Biochemist: This site on a bacterial DUF2188 domain-containing protein mixes acidic and basic side chains with small greasy patches. How does a helical minibinder satisfy them all?

Target: MSKKSQHVVKGSKGGWDVKKGGGEKASRHFDTQEEAIDYGRQVAKNQKAEFYVHGRDGKIRSKDSYGNDPHPPKDKK

Starting binder: SFNIVKKLVKKLLKKLRKKLSKKDFKKVRKTVNKIVRRYERRWRAAGGSDSAKVLDMIFWRIEDAAEDAAEIIVRRSQ

The two are predicted to dock like this:
């Protein structure tokens, strides 16, 4: 099963963009990385996606997985 | 401790001072100091981990935020 991904990347005209991996159009744009990270994390959590943050140099600085972890067991009797 | 992050931020600000006008640098410094205080508060609330991995990630976020501030301030000056 393919995993969805969300990426925070430096915008070509400044600022930071949040975009879906795989060529999705219509990104959200923010003036600061912090705003982009807050939004992108929320979207990744909602979509159970991988969440990647790229530094301004293009290198991936962090990743979080929201789609790999099953719900904890409800009760372990 | 978080002092490691503050030490790295001092070096970052020294580098930025060389690249910016005195007026622009004062604005960037004020913004970066606010950001550092915010991250320190969040770090303490999360348990104050001395993990190198945690502290490195905090510094990288501050570095990108500082460069964001510098870029915005320089653009407005032009």
């Amino acid at each position: 099963m393919s995993k969805k991904s969300q990426h925070v990347v430096k915008g070509s005209k400044g600022g930071w963009d949040v975009k879906k991996g795989g060529g999705e159009k219509a990104s959200r744009h923010f003036d600061t990385q912090e705003e982009a990270i807050d939004y992108g994390r929320q979207v990744a959590k909602n979509q159970k996606a991988e969440f990647y943050v790229h530094g301004r140099d293009g290198k991936i600085r962090s990743k979080d997985s929201y789609g790999n972890d099953p719900h904890p067991p409800k009760d372990k009797k | 401790s978080f002092n490691i992050v503050k030490k790295l931020v001092k070096k970052l600000l020294k580098k930025l001072r060389k690249k910016l006008s005195k007026k622009d640098f004062k604005k960037v410094r004020k913004t970066v100091n606010k950001i550092v205080r915010r991250y320190e508060r969040r770090w303490r609330a999360a348990g104050g981990s001395d993990s190198a991995k945690v502290l490195d990630m905090i510094f990288w976020r501050i570095e990108d935020a500082a460069e964001d501030a510098a870029e915005i301030i320089v653009r407005r000056s032009q």

Structural biologist: It starts with helix 2 facing target Glu34 and helix 3 running past target Trp16, Gln33 and Arg56. Every structure and binding change here is computed from modelled interfaces, not measured.

Biochemist: Round 1 tries M57Q, D64W and E71Y. Binder Met57 grazes target Ser62, Asp64 hydrogen-bonds to target Gln33, and Glu71 pairs with target Lys10 and Arg56.

Structural biologist: The set is predicted to be tolerated, with no gain, so the starting design stays. The binder shifts, putting Trp64 against target Ile37 and Arg61, Tyr71 against Arg56 and Gln57 against Lys76. New packing may offset the lost salt bridges.

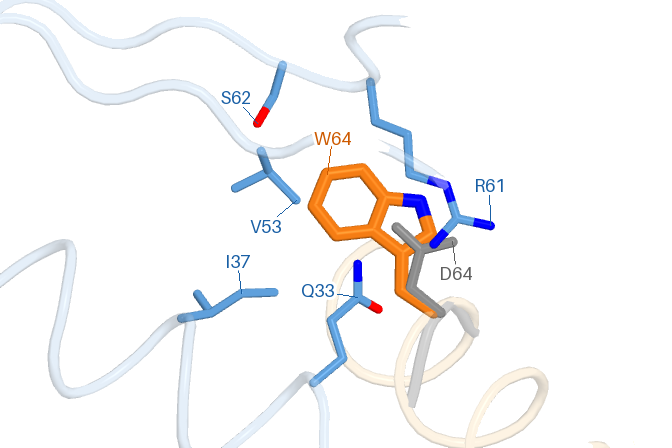
D64W near target Gln33, Ile37 and Arg61, old binder overlaid on the new pose, with old side chain gray, new orange and target residues blue. In every panel, a dashed line is a polar contact in that particular model; the description keeps to bonds found in a majority of the models.

Biochemist: Round 2 brings Y39M, R61I and E67Q. Binder Tyr39 hydrogen-bonds to target Glu34, Arg61 touches target Ile37 and Ser62, and Glu67 lies against target Arg56.

Structural biologist: These are predicted to be severely damaging. No reliable placement emerges, perhaps because several polar groups change together.

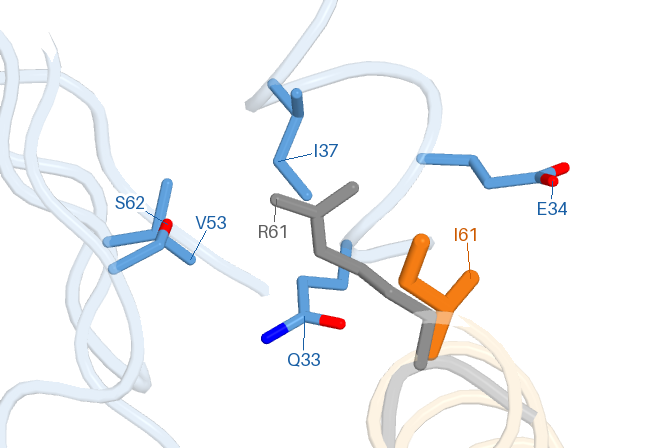
R61I overlaid on the earlier pose, near target Glu34, Ile37 and Ser62.

Biochemist: Round 3 has D56E, W60F and D64N. Binder Asp56 has no steady partner, Trp60 brushes target Arg61, and Asp64 bonds to target Gln33.

Structural biologist: They are predicted to be neutral and aren't kept. Phe60 meets target Val53, Gly55 and Arg61, and Asn64 hydrogen-bonds to target Arg56, so extra contacts alone don't guarantee improvement.

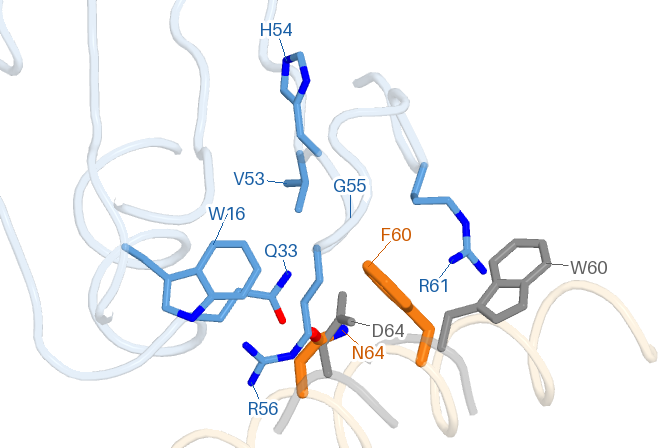
D64N and W60F with target Trp16, Gln33, Val53 and Arg56.

Biochemist: What about round 4, with Y39H, W60Q and D68I? Binder Tyr39 bonds to target Glu34 and Trp60 skims target Arg61. Asp68 hydrogen-bonds to target Trp16 and the Gln33 backbone, and pairs with Arg56.

Structural biologist: The trio is predicted to be very damaging, leaving no credible complex. Isoleucine cannot replace that carboxylate's polar bonds, a plausible cause, though not an isolated one.

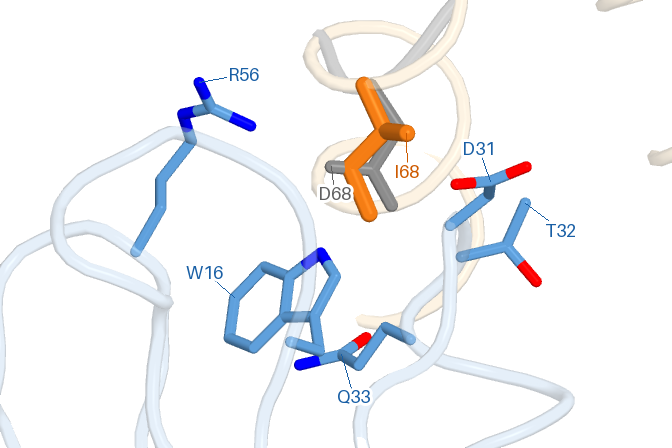
D68I overlaid on the earlier pose, near target Trp16, Gln33 and Arg56.

Biochemist: Round 5 pairs R61H, at the binder's contact with target Ile37 and Ser62, with E67L, beside target Arg56.

Structural biologist: Both together are predicted to be badly damaging, and the placement becomes uncertain. Histidine may lack arginine's reach.

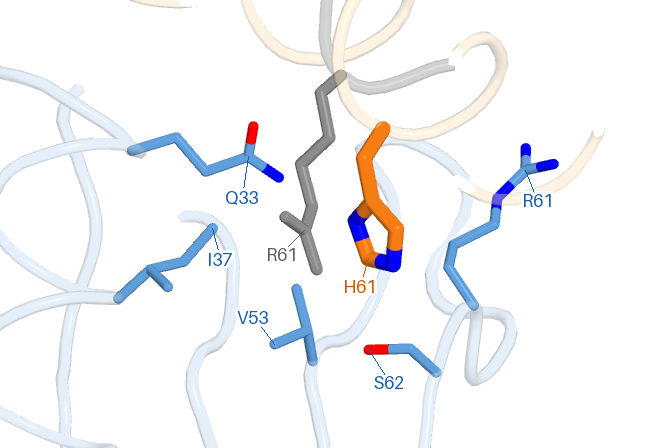
R61H near target Gln33, Ile37 and Ser62.

Biochemist: Round 6 tries R38Q and E71A. Binder Arg38 forms a salt bridge with target Glu34, as Glu71 does with target Lys10 and Arg56.

Structural biologist: This is predicted to be heavily damaging, with no dependable docking. Neither replacement is charged, so both helices probably lose anchoring.

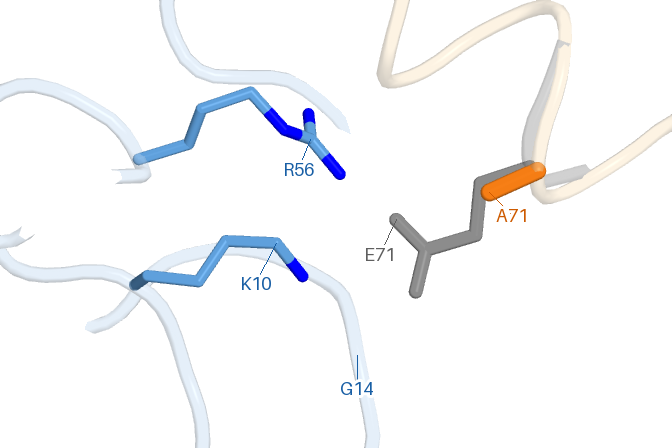
E71A overlaid on the earlier pose, near target Lys10, Gly14 and Arg56.

Biochemist: Round 7 combines V28L, W60F and D64Q. Binder Val28 makes no steady contact, Trp60 skims target Arg61, and Asp64 bonds to target Gln33.

Structural biologist: The combination is predicted to be advantageous and becomes the best design so far. Phe60 rests on target Gly55 and Arg61, while Gln64 lies against Trp16 and Gln33 and hydrogen-bonds to Arg56. Binder Glu67 and Arg75 gain salt bridges to target Arg56 and Asp31. Round 3 also had Phe60, so glutamine's length may help, though Leu28 could contribute.

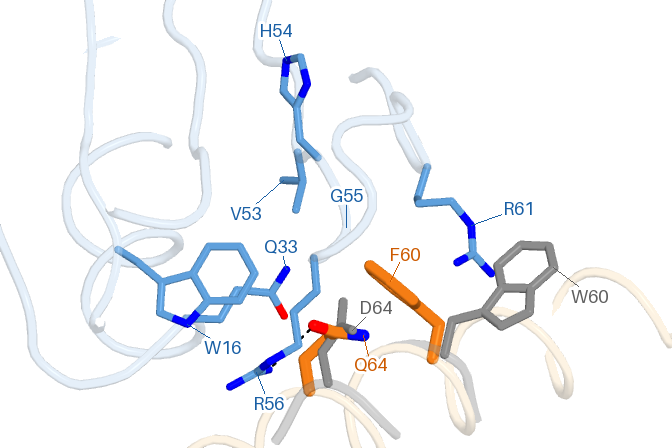
D64Q and W60F with target Trp16, Gln33, Gly55 and Arg56.

Biochemist: Round 8 makes M57E and F60I. Binder Met57 now rests on target Ser62, and Phe60 on target Gly55 and Arg61.

Structural biologist: They are predicted to be strongly damaging, without a convincing pose. Branched isoleucine may fit poorly where a flat ring lay, or the new charge may interfere.

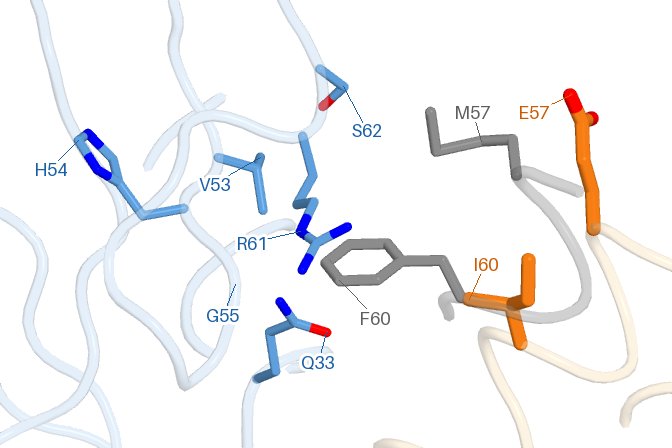
F60I and M57E near target Gly55, Arg61 and Ser62.

Biochemist: Round 9 tries F60W at that same patch, with Q64E, where the binder's glutamine touches target Trp16, Gln33 and Arg56.

Structural biologist: This pair is predicted to be advantageous and is carried forward. Trp60 spreads over target Gln33, Val53, Gly55 and Arg61. Glu64 adds a salt bridge to target Arg56 and a hydrogen bond to its backbone, while binder Glu67 loses its bridge. The broader ring and the charge could both help.

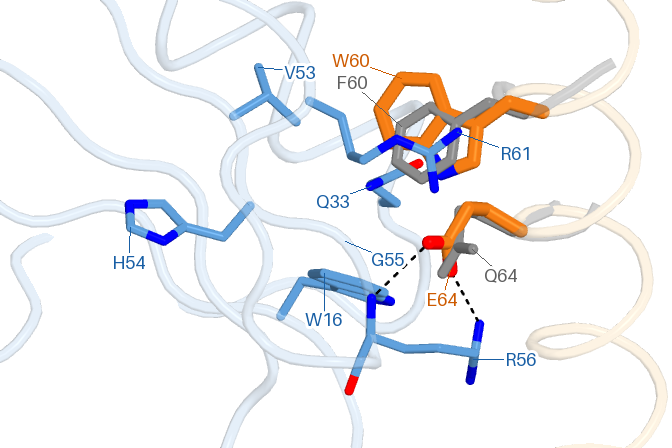
Q64E and F60W with target Gln33, Val53, Gly55 and Arg56.

Biochemist: In round 10 come M57Q, A65G and E67L. Binder Met57 grazes target Arg61, Ala65 has no steady partner, and Glu67 touches target Arg56.

Structural biologist: These are predicted to be damaging. Gln57 and Leu67 keep similar contacts, but binder Tyr39 loses its hydrogen bond to target Glu34. Removing an acid near target Arg56 may cost attraction.

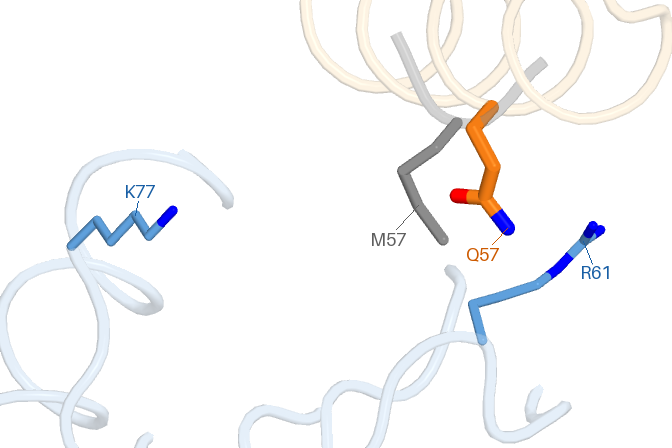
M57Q near target Arg61 and Lys77.

Biochemist: Round 11 has D68N, I72L and R75K. Binder Asp68 links target Trp16, Gln33 and Arg56, while Ile72 and Arg75 brush target Asp31.

Structural biologist: Though conservative, they are predicted to be severely damaging, with no trustworthy placement. I suspect the lost charge at 68, since the other positions make little contact.

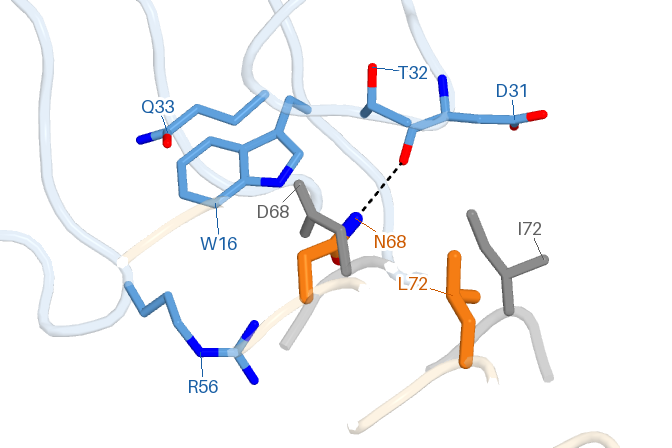
D68N and I72L near target Trp16, Asp31 and Arg56.

Biochemist: Round 12 combines Y39W, M57Q and A65G. Binder Tyr39 bonds to target Glu34, Met57 skims target Arg61, and Ala65 has no steady partner.

Structural biologist: The set is predicted to be advantageous, giving a new best design so far. Gln57 hydrogen-bonds to target Arg61's backbone. Trp39 only grazes target Glu34, which swaps binder Arg38 for binder Arg61 as a partner. Round 10 shared M57Q and A65G, so the difference lies in adding Trp39, keeping Glu67, or both.

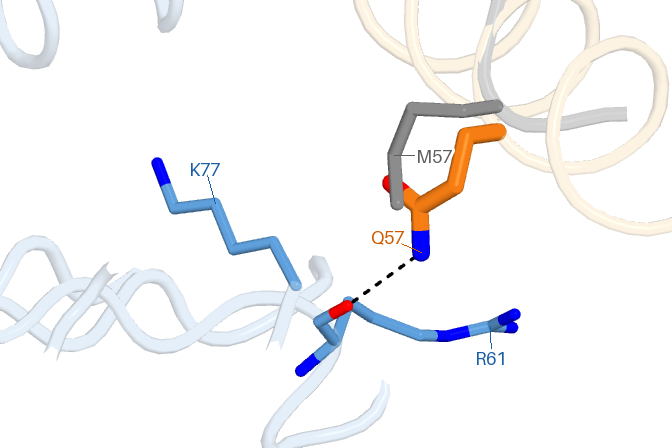
M57Q beside target Arg61 and Lys77.

Biochemist: Round 13 tries E64D, D68Y and R75F. Binder Glu64 and Asp68 both pair with target Arg56, and Arg75 with target Asp31.

Structural biologist: That is predicted to be very damaging, and no clear pose survives. Shortening one acid and replacing the other with a ring probably disrupts the network around Arg56.

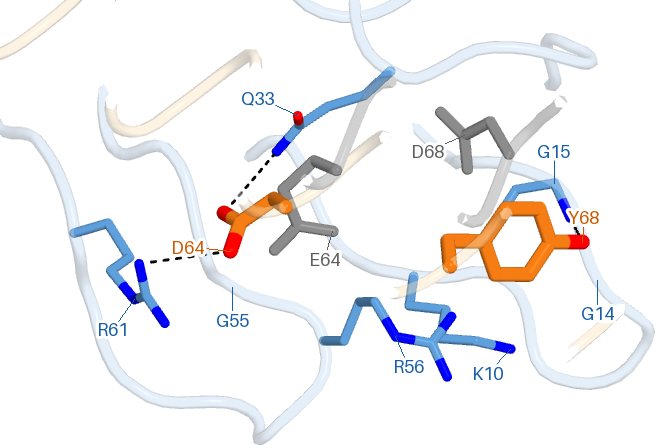
E64D and D68Y near target Gln33, Gly55 and Arg56.

Biochemist: Round 14 brings R61S, E64Q and E67D. Binder Arg61 contacts target Glu34 and Ile37, while Glu64 and Glu67 meet target Arg56.

Structural biologist: These are predicted to be heavily damaging, leaving the placement unresolved. Gln64 was accommodated earlier, which suggests the shorter side chains at 61 or 67 matter.

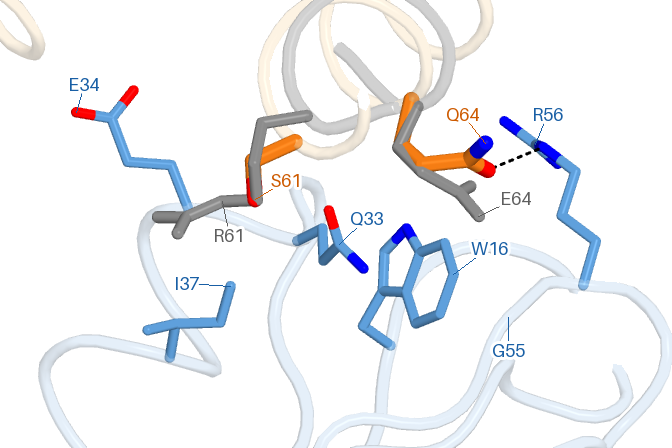
E64Q and R61S near target Glu34, Ile37 and Arg56.

Biochemist: Round 15 pairs E64Q with R75V, at the binder's salt bridges to target Arg56 and Asp31.

Structural biologist: The pair is predicted to be damaging. Gln64 still hydrogen-bonds to target Arg56, but Val75 finds no steady partner. Binder Glu67 bridges to Arg56 again, apparently without making up the loss.

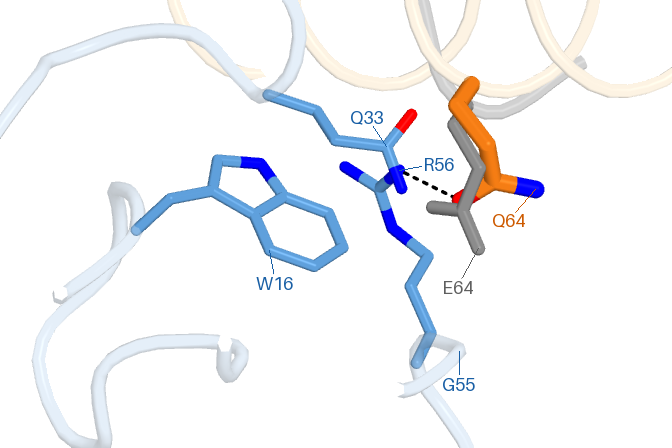
E64Q with target Trp16, Gln33, Gly55 and Arg56.

Biochemist: Round 16 makes E64K and E67K, where both binder acids touch target Arg56.

Structural biologist: The reversal is predicted to be severely damaging, with no reliable complex. The lysines probably repel that arginine.

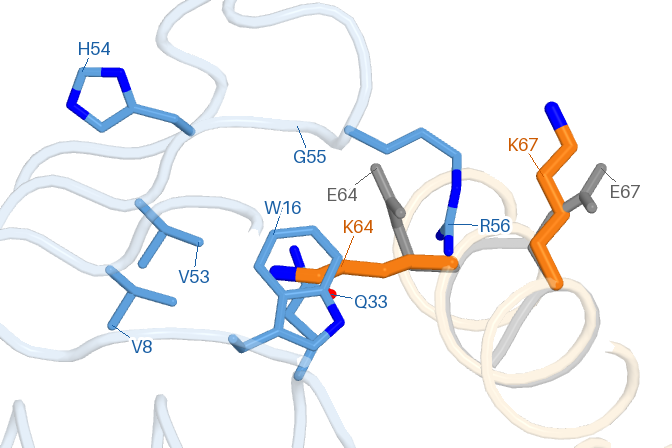
E64K and E67K overlaid on the earlier pose, near target Trp16, Gln33 and Arg56.

Biochemist: Which design comes out best overall?

Structural biologist: Round 12's, carrying V28L, Y39W, M57Q, D64E and A65G. It has a confidently modelled interface and is predicted to bind far better than the start.

Best design: SFNIVKKLVKKLLKKLRKKLSKKDFKKLRKTVNKIVRRWERRWRAAGGSDSAKVLDQIFWRIEEGAEDAAEIIVRRSQ

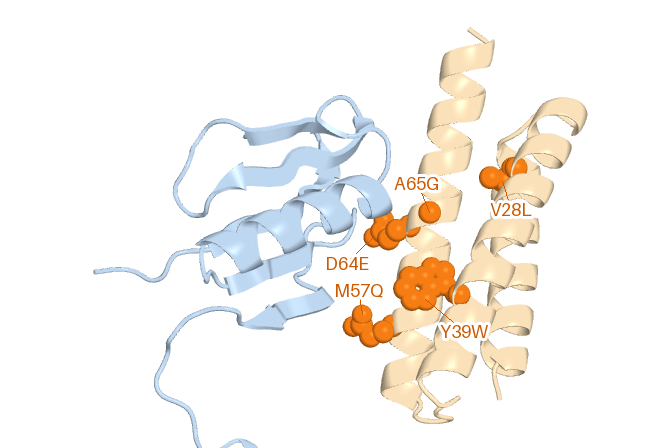
The final complex, target pale blue and binder pale orange, with side chains that differ from the start as orange spheres.

Biochemist: So what does this target want?

Structural biologist: The predictions favor acids around target Arg56: binder Glu64, which also lies against target Trp16 and Gln33; Asp68, which hydrogen-bonds to both; Glu67; and Glu71, which also reaches target Lys10. They favor an aromatic ring at binder position 60 over target Val53, Gly55 and Arg61, with Gln57 bonding to the backbone nearby. Binder arginines at 42 and 61 suit target Glu34, and one at 75 suits target Asp31.

Avoid positive charges at 64 and 67, and be wary of replacing binder Asp68 or Arg61, or putting a nonaromatic residue at 60. Every such variant fares far worse in the predictions, although each carries other changes too.